The target is a DUF1659 domain-containing protein from Anoxybacillus: MIQRSQLRLTFEVGVTETGKPMYKNKTYVIKPNATESSLVSVAQALASLQSAPLVHVYRTDVHVLGE

The starting binder is an antibody Fv: VH: QVQLQESGPGLVKPSQTLSLTCSFSGFSLSTGGTRVGWIRQPSGKGLEWLAHISARGAIYYNPSLKSRLTISKDTSKNQVSLKITSVTAADTAVYFCARGGNKGYAFSSWGQGTLVTVSS VL: DIQMTQSTSSLSASVGDRVTITCRASQSIFFMLNWYQQKPGKAVKLLIYWGSSLESGVPSRFSGSGSGTDYTLTISSLQQEDFATYFCQQSLNAIYTFGQGTKLEIK

Predicted structure:
């Protein structure tokens, strides 16, 4: 059983002194039963409001152990 | 109106360095997530992404070619350049440059491409 | 490296047909998939970004769907100008790979 779910968006926000990309994560607690279509819509809406491009999306689910 | 045009040598000998320039108009590589990238297509084959560079200077290379690629920009001239070292016949292709923004990291505007032939 | 597979390299169809082109990623790319159209003598054209979002100026007969690893491009009623090669492209981590392309030909 899923105890906790999170949506993590990664944005490219800058460049290091050596020219490597710099990233910033934004993490949101979500309902365990959130549909993929709902998560896609939210991620796209948030990305459309940012000047920093969205480079990565994760969903993380934490499961109850021992059941 | 967004336009991109590739220029290159046409013919390059094996082991030499291939230098390409993308000249563009209708946008500036000075704002936000805007980027310019390079894609190539060998005759009768698919598309292969090479590299892109953003207005911030964030650089990404195709991992399989990274050791041979150098991408750079000249913001004041609205140009992006690509160098490919130690070319072989496998580098013969049409080379495209393309503009992308924040949406999907997609290339929304492409040049017409320039043919580069690697031949003795 | 994320491999993009378009299992059909060539597809024959008639004007008015509904056409579906498929693309599969070797791992989940979430929704970070784009579709392009290439015609000889013309600039490559972006059709769909983020799996299903229609690019400005692209006819509504084009649509994209899918998630995770499996994506489709659909043309609801094929027109004469739609005969072209179609490529999918993933953009996860800003490292791009293209499918091999699907050539759509007149039957």
């Amino acid at each position: 059983m899923i105890q906790r779910s999170q949506l993590r968006l990664t944005f490219e926000v800058g460049v290091t002194e050596t020219g490597k990309p710099m990233y910033k994560n934004k993490t949101y607690v979500i309902k365990p039963n959130a549909t993929e279509s709902s998560l896609v819509s939210v991620a796209q809406a948030l990305a459309s409001l940012q000047s920093a491009p969205l480079v990565h999306v994760y969903r993380t689910d934490v499961h109850v152990l021992g059941e | 109106q967004v336009q991109l045009q590739e220029s290159g040598p046409g013919l390059v000998k094996p082991s030499q360095t291939l230098s390409l320039t993308c000249s563009f108009s209708g946008f500036s590589l000075s704002t936000g997530g805007t980027r310019v990238g390079w894609i190539r297509q060998p005759s009768g084959k698919g598309l292969e992404w090479l590299a892109h560079i953003s207005a911030r200077g964030a650089i990404y290379y195709n991992p399989s070619l990274k050791s041979r690629l150098t991408i750079s920009k000249d913001t004041s001239k609205n140009q992006v350049s690509l160098k490919i070292t130690s070319v072989t016949a496998a580098d013969t292709a049409v080379y495209f440059c393309a503009r992308g923004g924040n949406k999907g990291y997609a290339f929304s505007s492409w040049g017409q491409g320039t043919l580069v032939t690697v031949s003795s | 490296d994320i491999q993009m597979t378009q299992s059909t390299s060539s597809l024959s169809a008639s004007v008015g047909d509904r056409v579906t082109i498929t693309c599969r990623a070797s791992q989940s790319i979430f929704f970070m998939l784009n579709w392009y159209q290439q015609k000889p003598g013309k600039a490559v054209k972006l059709l769909i970004y983020w799996g299903s979002s229609l690019e400005s100026g692209v006819p509504s007969r084009f649509s994209g769907s899918g998630s995770g690893t499996d994506y489709t491009l659909t043309i609801s009623s094929l027109q004469q100008e739609d005969f072209a090669t179609y490529f999918c492209q993933q953009s996860l981590n800003a490292i791009y790979t293209f499918g091999q392309g699907t050539k759509l030909e007149i039957k």

The site spans the target's strands around Glu12, Pro21 and Val55 to Tyr58, a loop from Gln50 to Leu54, and a helical face bearing Val40 and Gln44. Binder residues are marked VH or VL, and unmarked ones are the target's. Numbering is sequential along each chain. All structures and effects on binding here are computed, so experiments might disagree.

What does VL M32L do to the starting design, where the methionine rests on Val55?

The replacement is expected to enhance affinity. Leucine only grazes Leu54, Val55 and His56, so the contacts do not explain the gain. This mutant becomes the parent, the best design so far and the base for further changes.

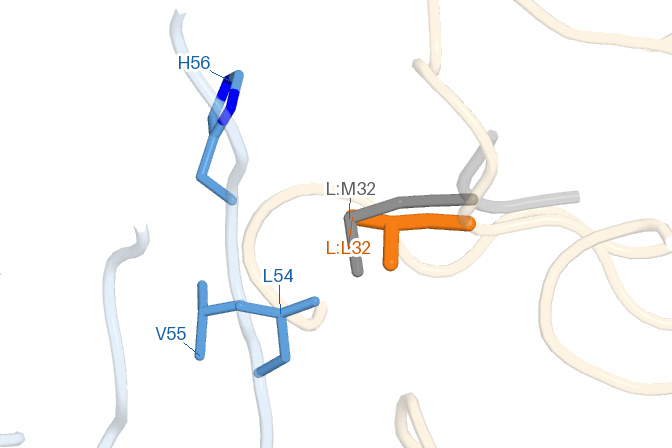
VL M32L is shown beside Leu54, Val55 and His56, with the old side chain gray, the new one orange and target residues blue. Throughout, dashed lines are the polar contacts of just the one model drawn; some don't hold up in repeat predictions, and the text doesn't count them.

What about VH G33M, at a glycine that just brushes Ser51 and Pro53?

Predicted binding is essentially unchanged, and the parent stays. Methionine lies against Ser51, Ala52 and Pro53, but the cost of ordering a flexible side chain may cancel that packing.

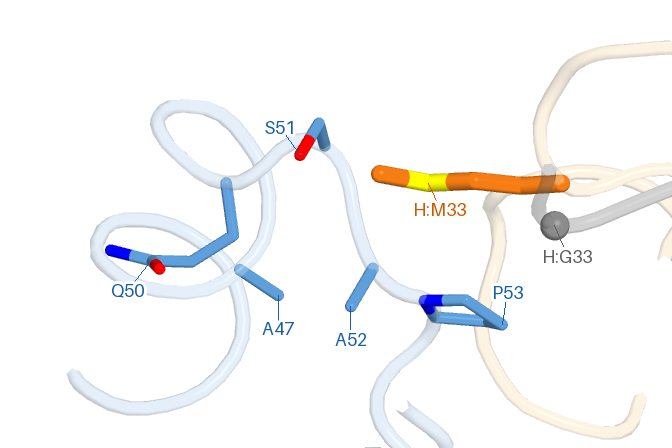
VH G33M is shown near Ala47 and Gln50 to Pro53, with the old binder laid onto the new pose.

VH Arg35 forms a salt bridge with Glu12. How does VH R35Y fare?

It ties with the parent in silico and is not kept. Tyrosine makes no lasting contact with the target, which suggests that the salt bridge is dispensable here.

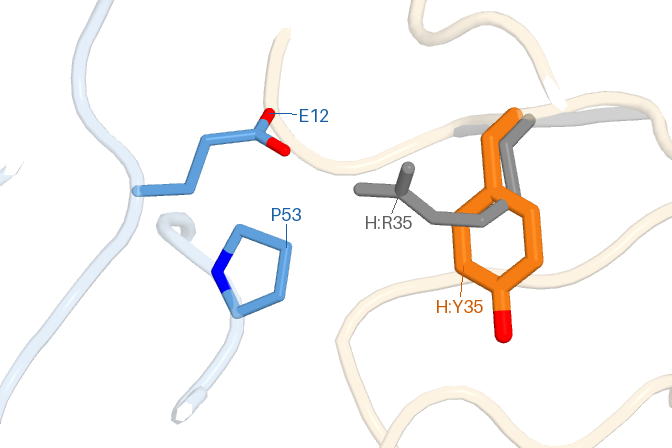
VH R35Y appears with Glu12 and Pro53.

What follows from VL F31L, where the ring sits among Val40, Ala43, Gln44, Leu54 and Val57?

Predicted binding is weaker, so phenylalanine stays. Leucine reaches only Ser37 and Val40, and VL Trp50 loses its backbone hydrogen bond to Gln44 and its contact with Ala47. New contacts form elsewhere with Glu12 and Glu36, but apparently cannot make up for a side chain too small to span helix and strand.

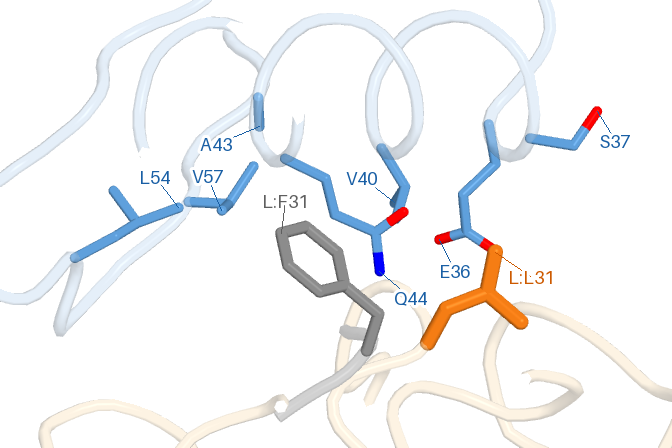
VL F31L is drawn among Glu36, Ser37, Val40, Ala43, Gln44, Leu54 and Val57.

VH Tyr105 hydrogen-bonds to Glu12 and covers Pro53, Leu54 and Val55. What does VH Y105I do?

Predicted binding holds about level, and the parent is retained. Isoleucine keeps only the Val55 contact, while VH Tyr60 and VL Phe31 also lose some of theirs. New hydrogen bonds from VH Ser54 to Glu12 and from VH Arg56 to that residue's backbone may compensate.

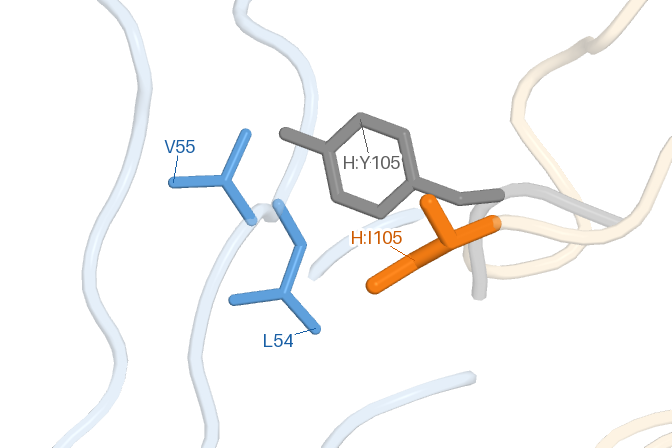
VH Y105I is shown by Leu54 and Val55, with the old binder laid onto the new pose.

How does VH R56Y + VL N93G compare? The arginine touches Val13 and Gly14 and hydrogen-bonds to the Val13 backbone, while the asparagine pairs backbone to backbone with Val55.

The mutant outperforms the parent in silico and takes its place. Tyrosine lies along Glu12 to Val15, and glycine preserves the backbone bond, which needs no side chain. A flat ring may suit this stretch of strand, though neither replacement can be credited alone.

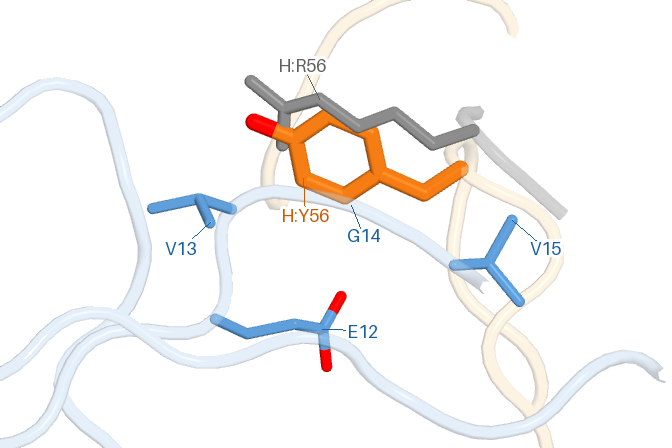
VH R56Y appears alongside Glu12, Val13, Gly14 and Val15.

What does VH G33M do in this parent, whose glycine still skims Ser51 and Pro53?

There is no clear predicted change, so glycine remains. Methionine again meets Ser51 to Pro53, while VH Tyr56 trades its Val13 contact for a hydrogen bond to Glu12. Extra packing from this position seems to add little.

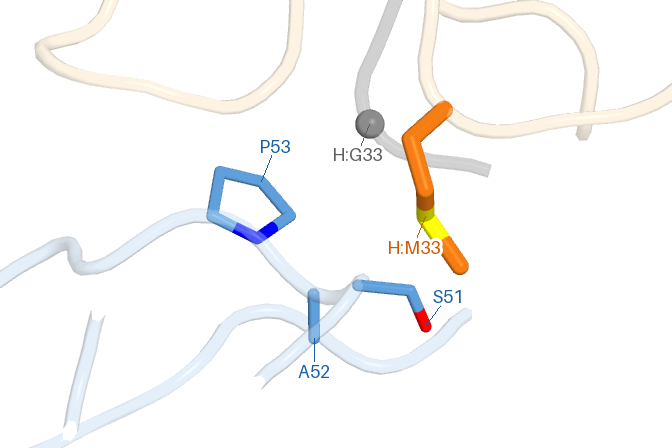
VH G33M is drawn with Ser51, Ala52 and Pro53.

What happens with VH Y60I + VH Y105F? VH Tyr60 hydrogen-bonds to Glu12 and Tyr23 and leans on Glu12 and Pro21, while VH Tyr105 bonds to Glu12 and covers Pro53 to Val55.

The result is a large predicted loss, and the pair is dropped. The mutant cannot be placed reliably on the target, leaving its contacts unknown. Removing both hydroxyls that meet Glu12 is a plausible cause. The earlier tolerance of VH Y105I points toward VH position 60, without isolating it.

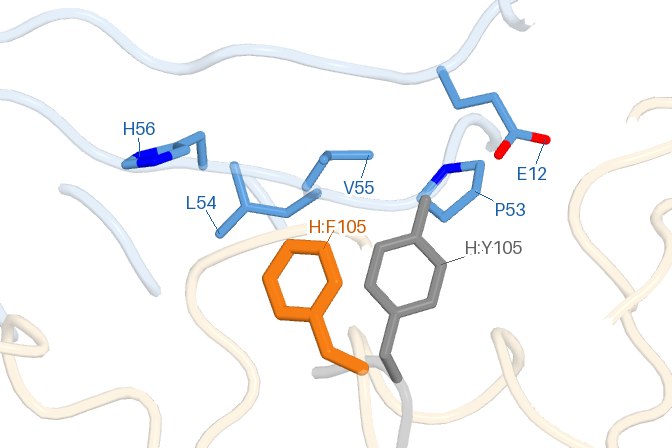
VH Y105F is shown near Glu12 and Pro53 to His56, with the mutant laid onto the parent's pose.

What if VH R35I replaces the arginine that pairs with Glu12?

This is expected to reduce affinity, and arginine stays. Isoleucine finds no stable partner on the target, VH Tyr105 leaves Leu54, and VL Leu92 leaves His56. Tyrosine gives up the same salt bridge harmlessly in an earlier parent, so side-chain size or shape may matter more than charge.

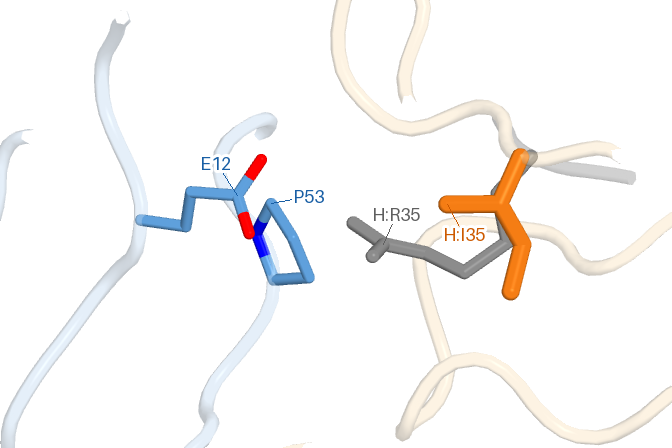
VH R35I appears with Glu12 and Pro53.

How about VL F31K, at the ring lodged among Val40, Ala43, Gln44, Leu54 and Val57?

Predicted binding is far weaker, and the mutant is set aside. No dependable binding geometry emerges. Lysine probably suffers from bringing a charge into a largely nonpolar patch and, like leucine, lacks the broad ring.

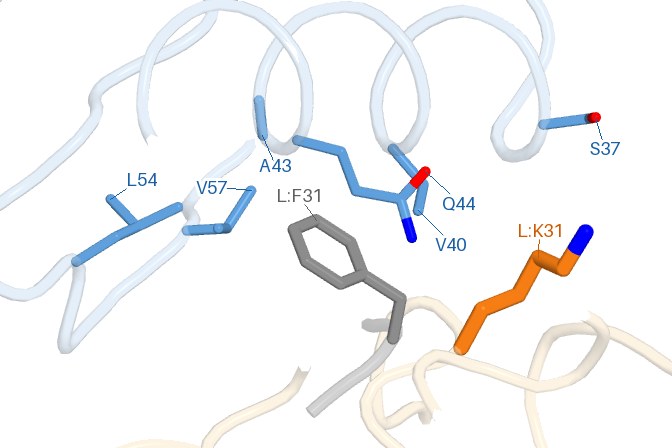
VL F31K is drawn among Ser37, Val40, Ala43, Gln44, Leu54 and Val57.

VH Tyr60 engages Glu12, Pro21 and Tyr23. What is the effect of VH Y60D?

It underperforms by a wide margin in silico, so tyrosine is kept. The mutant's placement is uncertain, but aspartate would remove the ring from Pro21 and put a negative charge near Glu12, probably repelling it.

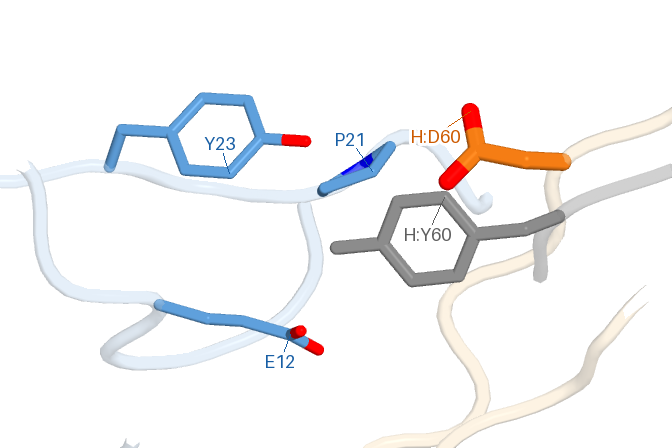
VH Y60D is shown with Glu12, Pro21 and Tyr23.

What comes of VH Y56L + VH A58W, where tyrosine lines Glu12 to Val15 and alanine touches Pro21?

Predicted binding is sharply reduced, and neither replacement is carried forward. The modelled complex is too uncertain to yield contacts. Tryptophan may crowd Pro21, or leucine may cover the strand poorly, and the two effects cannot be separated.

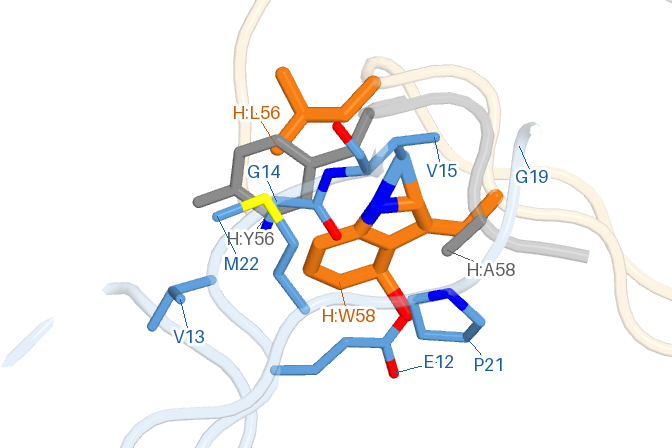
VH Y56L + VH A58W appears beside Glu12 to Val15, Gly19, Pro21 and Met22.

And VH Y60W + VL L32H, replacing the tyrosine at Glu12, Pro21 and Tyr23 and the leucine that grazes Leu54 to His56?

This brings a predicted loss, and the parent stands. Tryptophan keeps Pro21 but makes neither of the tyrosine's hydrogen bonds. Histidine meets His56 and Val57 and bonds to the Val57 backbone, while VH Tyr105 loses Glu12, Pro53 and Leu54. Disruption around Glu12 may outweigh the added VL contacts, though either replacement could be responsible.

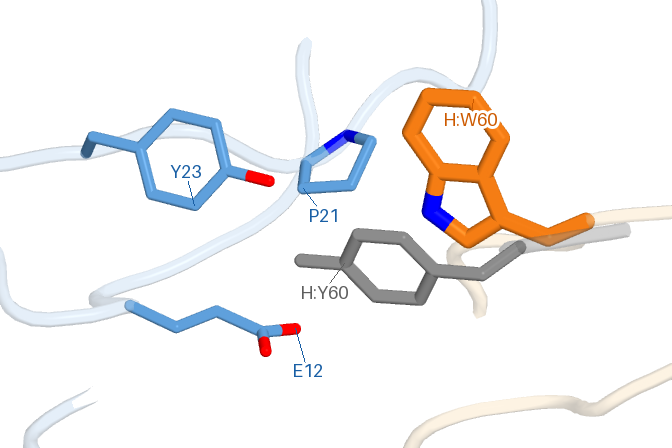
VH Y60W is drawn with Glu12, Pro21 and Tyr23.

What does VL W50T + VL S53L do? The tryptophan lies on Gln44 and Ala47, with a backbone hydrogen bond to Gln44, which the serine scarcely reaches.

The pair is expected to reduce affinity greatly and is not kept. Threonine retains the backbone bond and adds another to Gln44, but the ring's packing is gone, and leucine stays at the margin. VH Asn102 also loses Pro53, and VH Tyr105 loses Leu54. Poorer coverage of the helix is a likely cause, although neither replacement is tested alone.

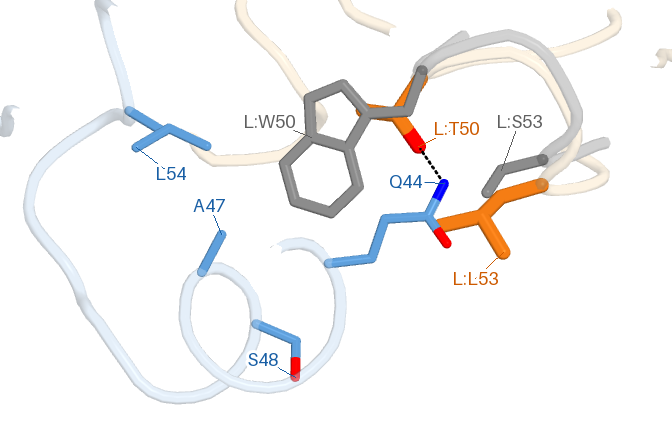
VL W50T + VL S53L is shown near Gln44, Ala47, Ser48 and Leu54.

VL Leu92 rests against His56. How does VL L92W fare?

Predicted binding is improved, and the replacement is kept. Tryptophan extends across His56, Val57 and Tyr58. Its broad ring probably buries more of this strand, outweighing the contact that VH Tyr105 loses with Leu54.

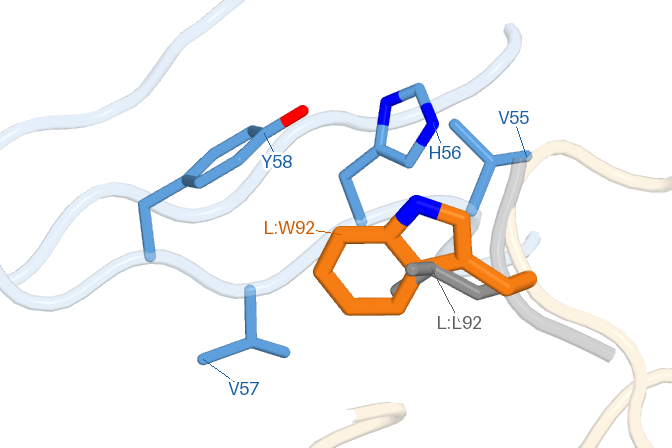
VL L92W appears with Val55, His56, Val57 and Tyr58.

The best design overall carries VH R56Y + VL M32L + VL L92W + VL N93G. Its predicted binding is far stronger than that of the start, and its interface is modelled with confidence.

Its sequence is: VH: QVQLQESGPGLVKPSQTLSLTCSFSGFSLSTGGTRVGWIRQPSGKGLEWLAHISAYGAIYYNPSLKSRLTISKDTSKNQVSLKITSVTAADTAVYFCARGGNKGYAFSSWGQGTLVTVSS VL: DIQMTQSTSSLSASVGDRVTITCRASQSIFFLLNWYQQKPGKAVKLLIYWGSSLESGVPSRFSGSGSGTDYTLTISSLQQEDFATYFCQQSWGAIYTFGQGTKLEIK

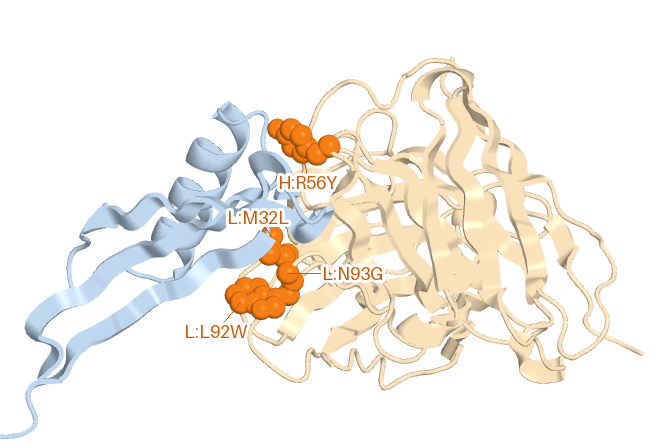
The whole final complex is shown with the target pale blue, the binder pale orange and the side chains that differ from the start as orange spheres.

What does this target want from a binder?

The predictions favor aromatic side chains spread over its helix and strands: VL Phe31 between Val40 and Val57, VL Trp92 along His56 to Tyr58, and VH Tyr60, whose ring meets Pro21 while its hydroxyl bonds to Glu12 and Tyr23. Paired replacements also support, less directly, VL Trp50 on the helix and VH Tyr56 by Val13, with a small residue at VH 58. Leucine is preferred to methionine at VL 32, and glycine suffices for the backbone bond at VL 93.

There is some latitude at VH 35, which accepts arginine or tyrosine, and at VH 105, which accepts tyrosine or isoleucine. Methionine at VH 33 adds contact without predicted benefit. The predictions argue against a smaller or charged residue at VL 31, an acid at VH 60 beside Glu12, and isoleucine at VH 35.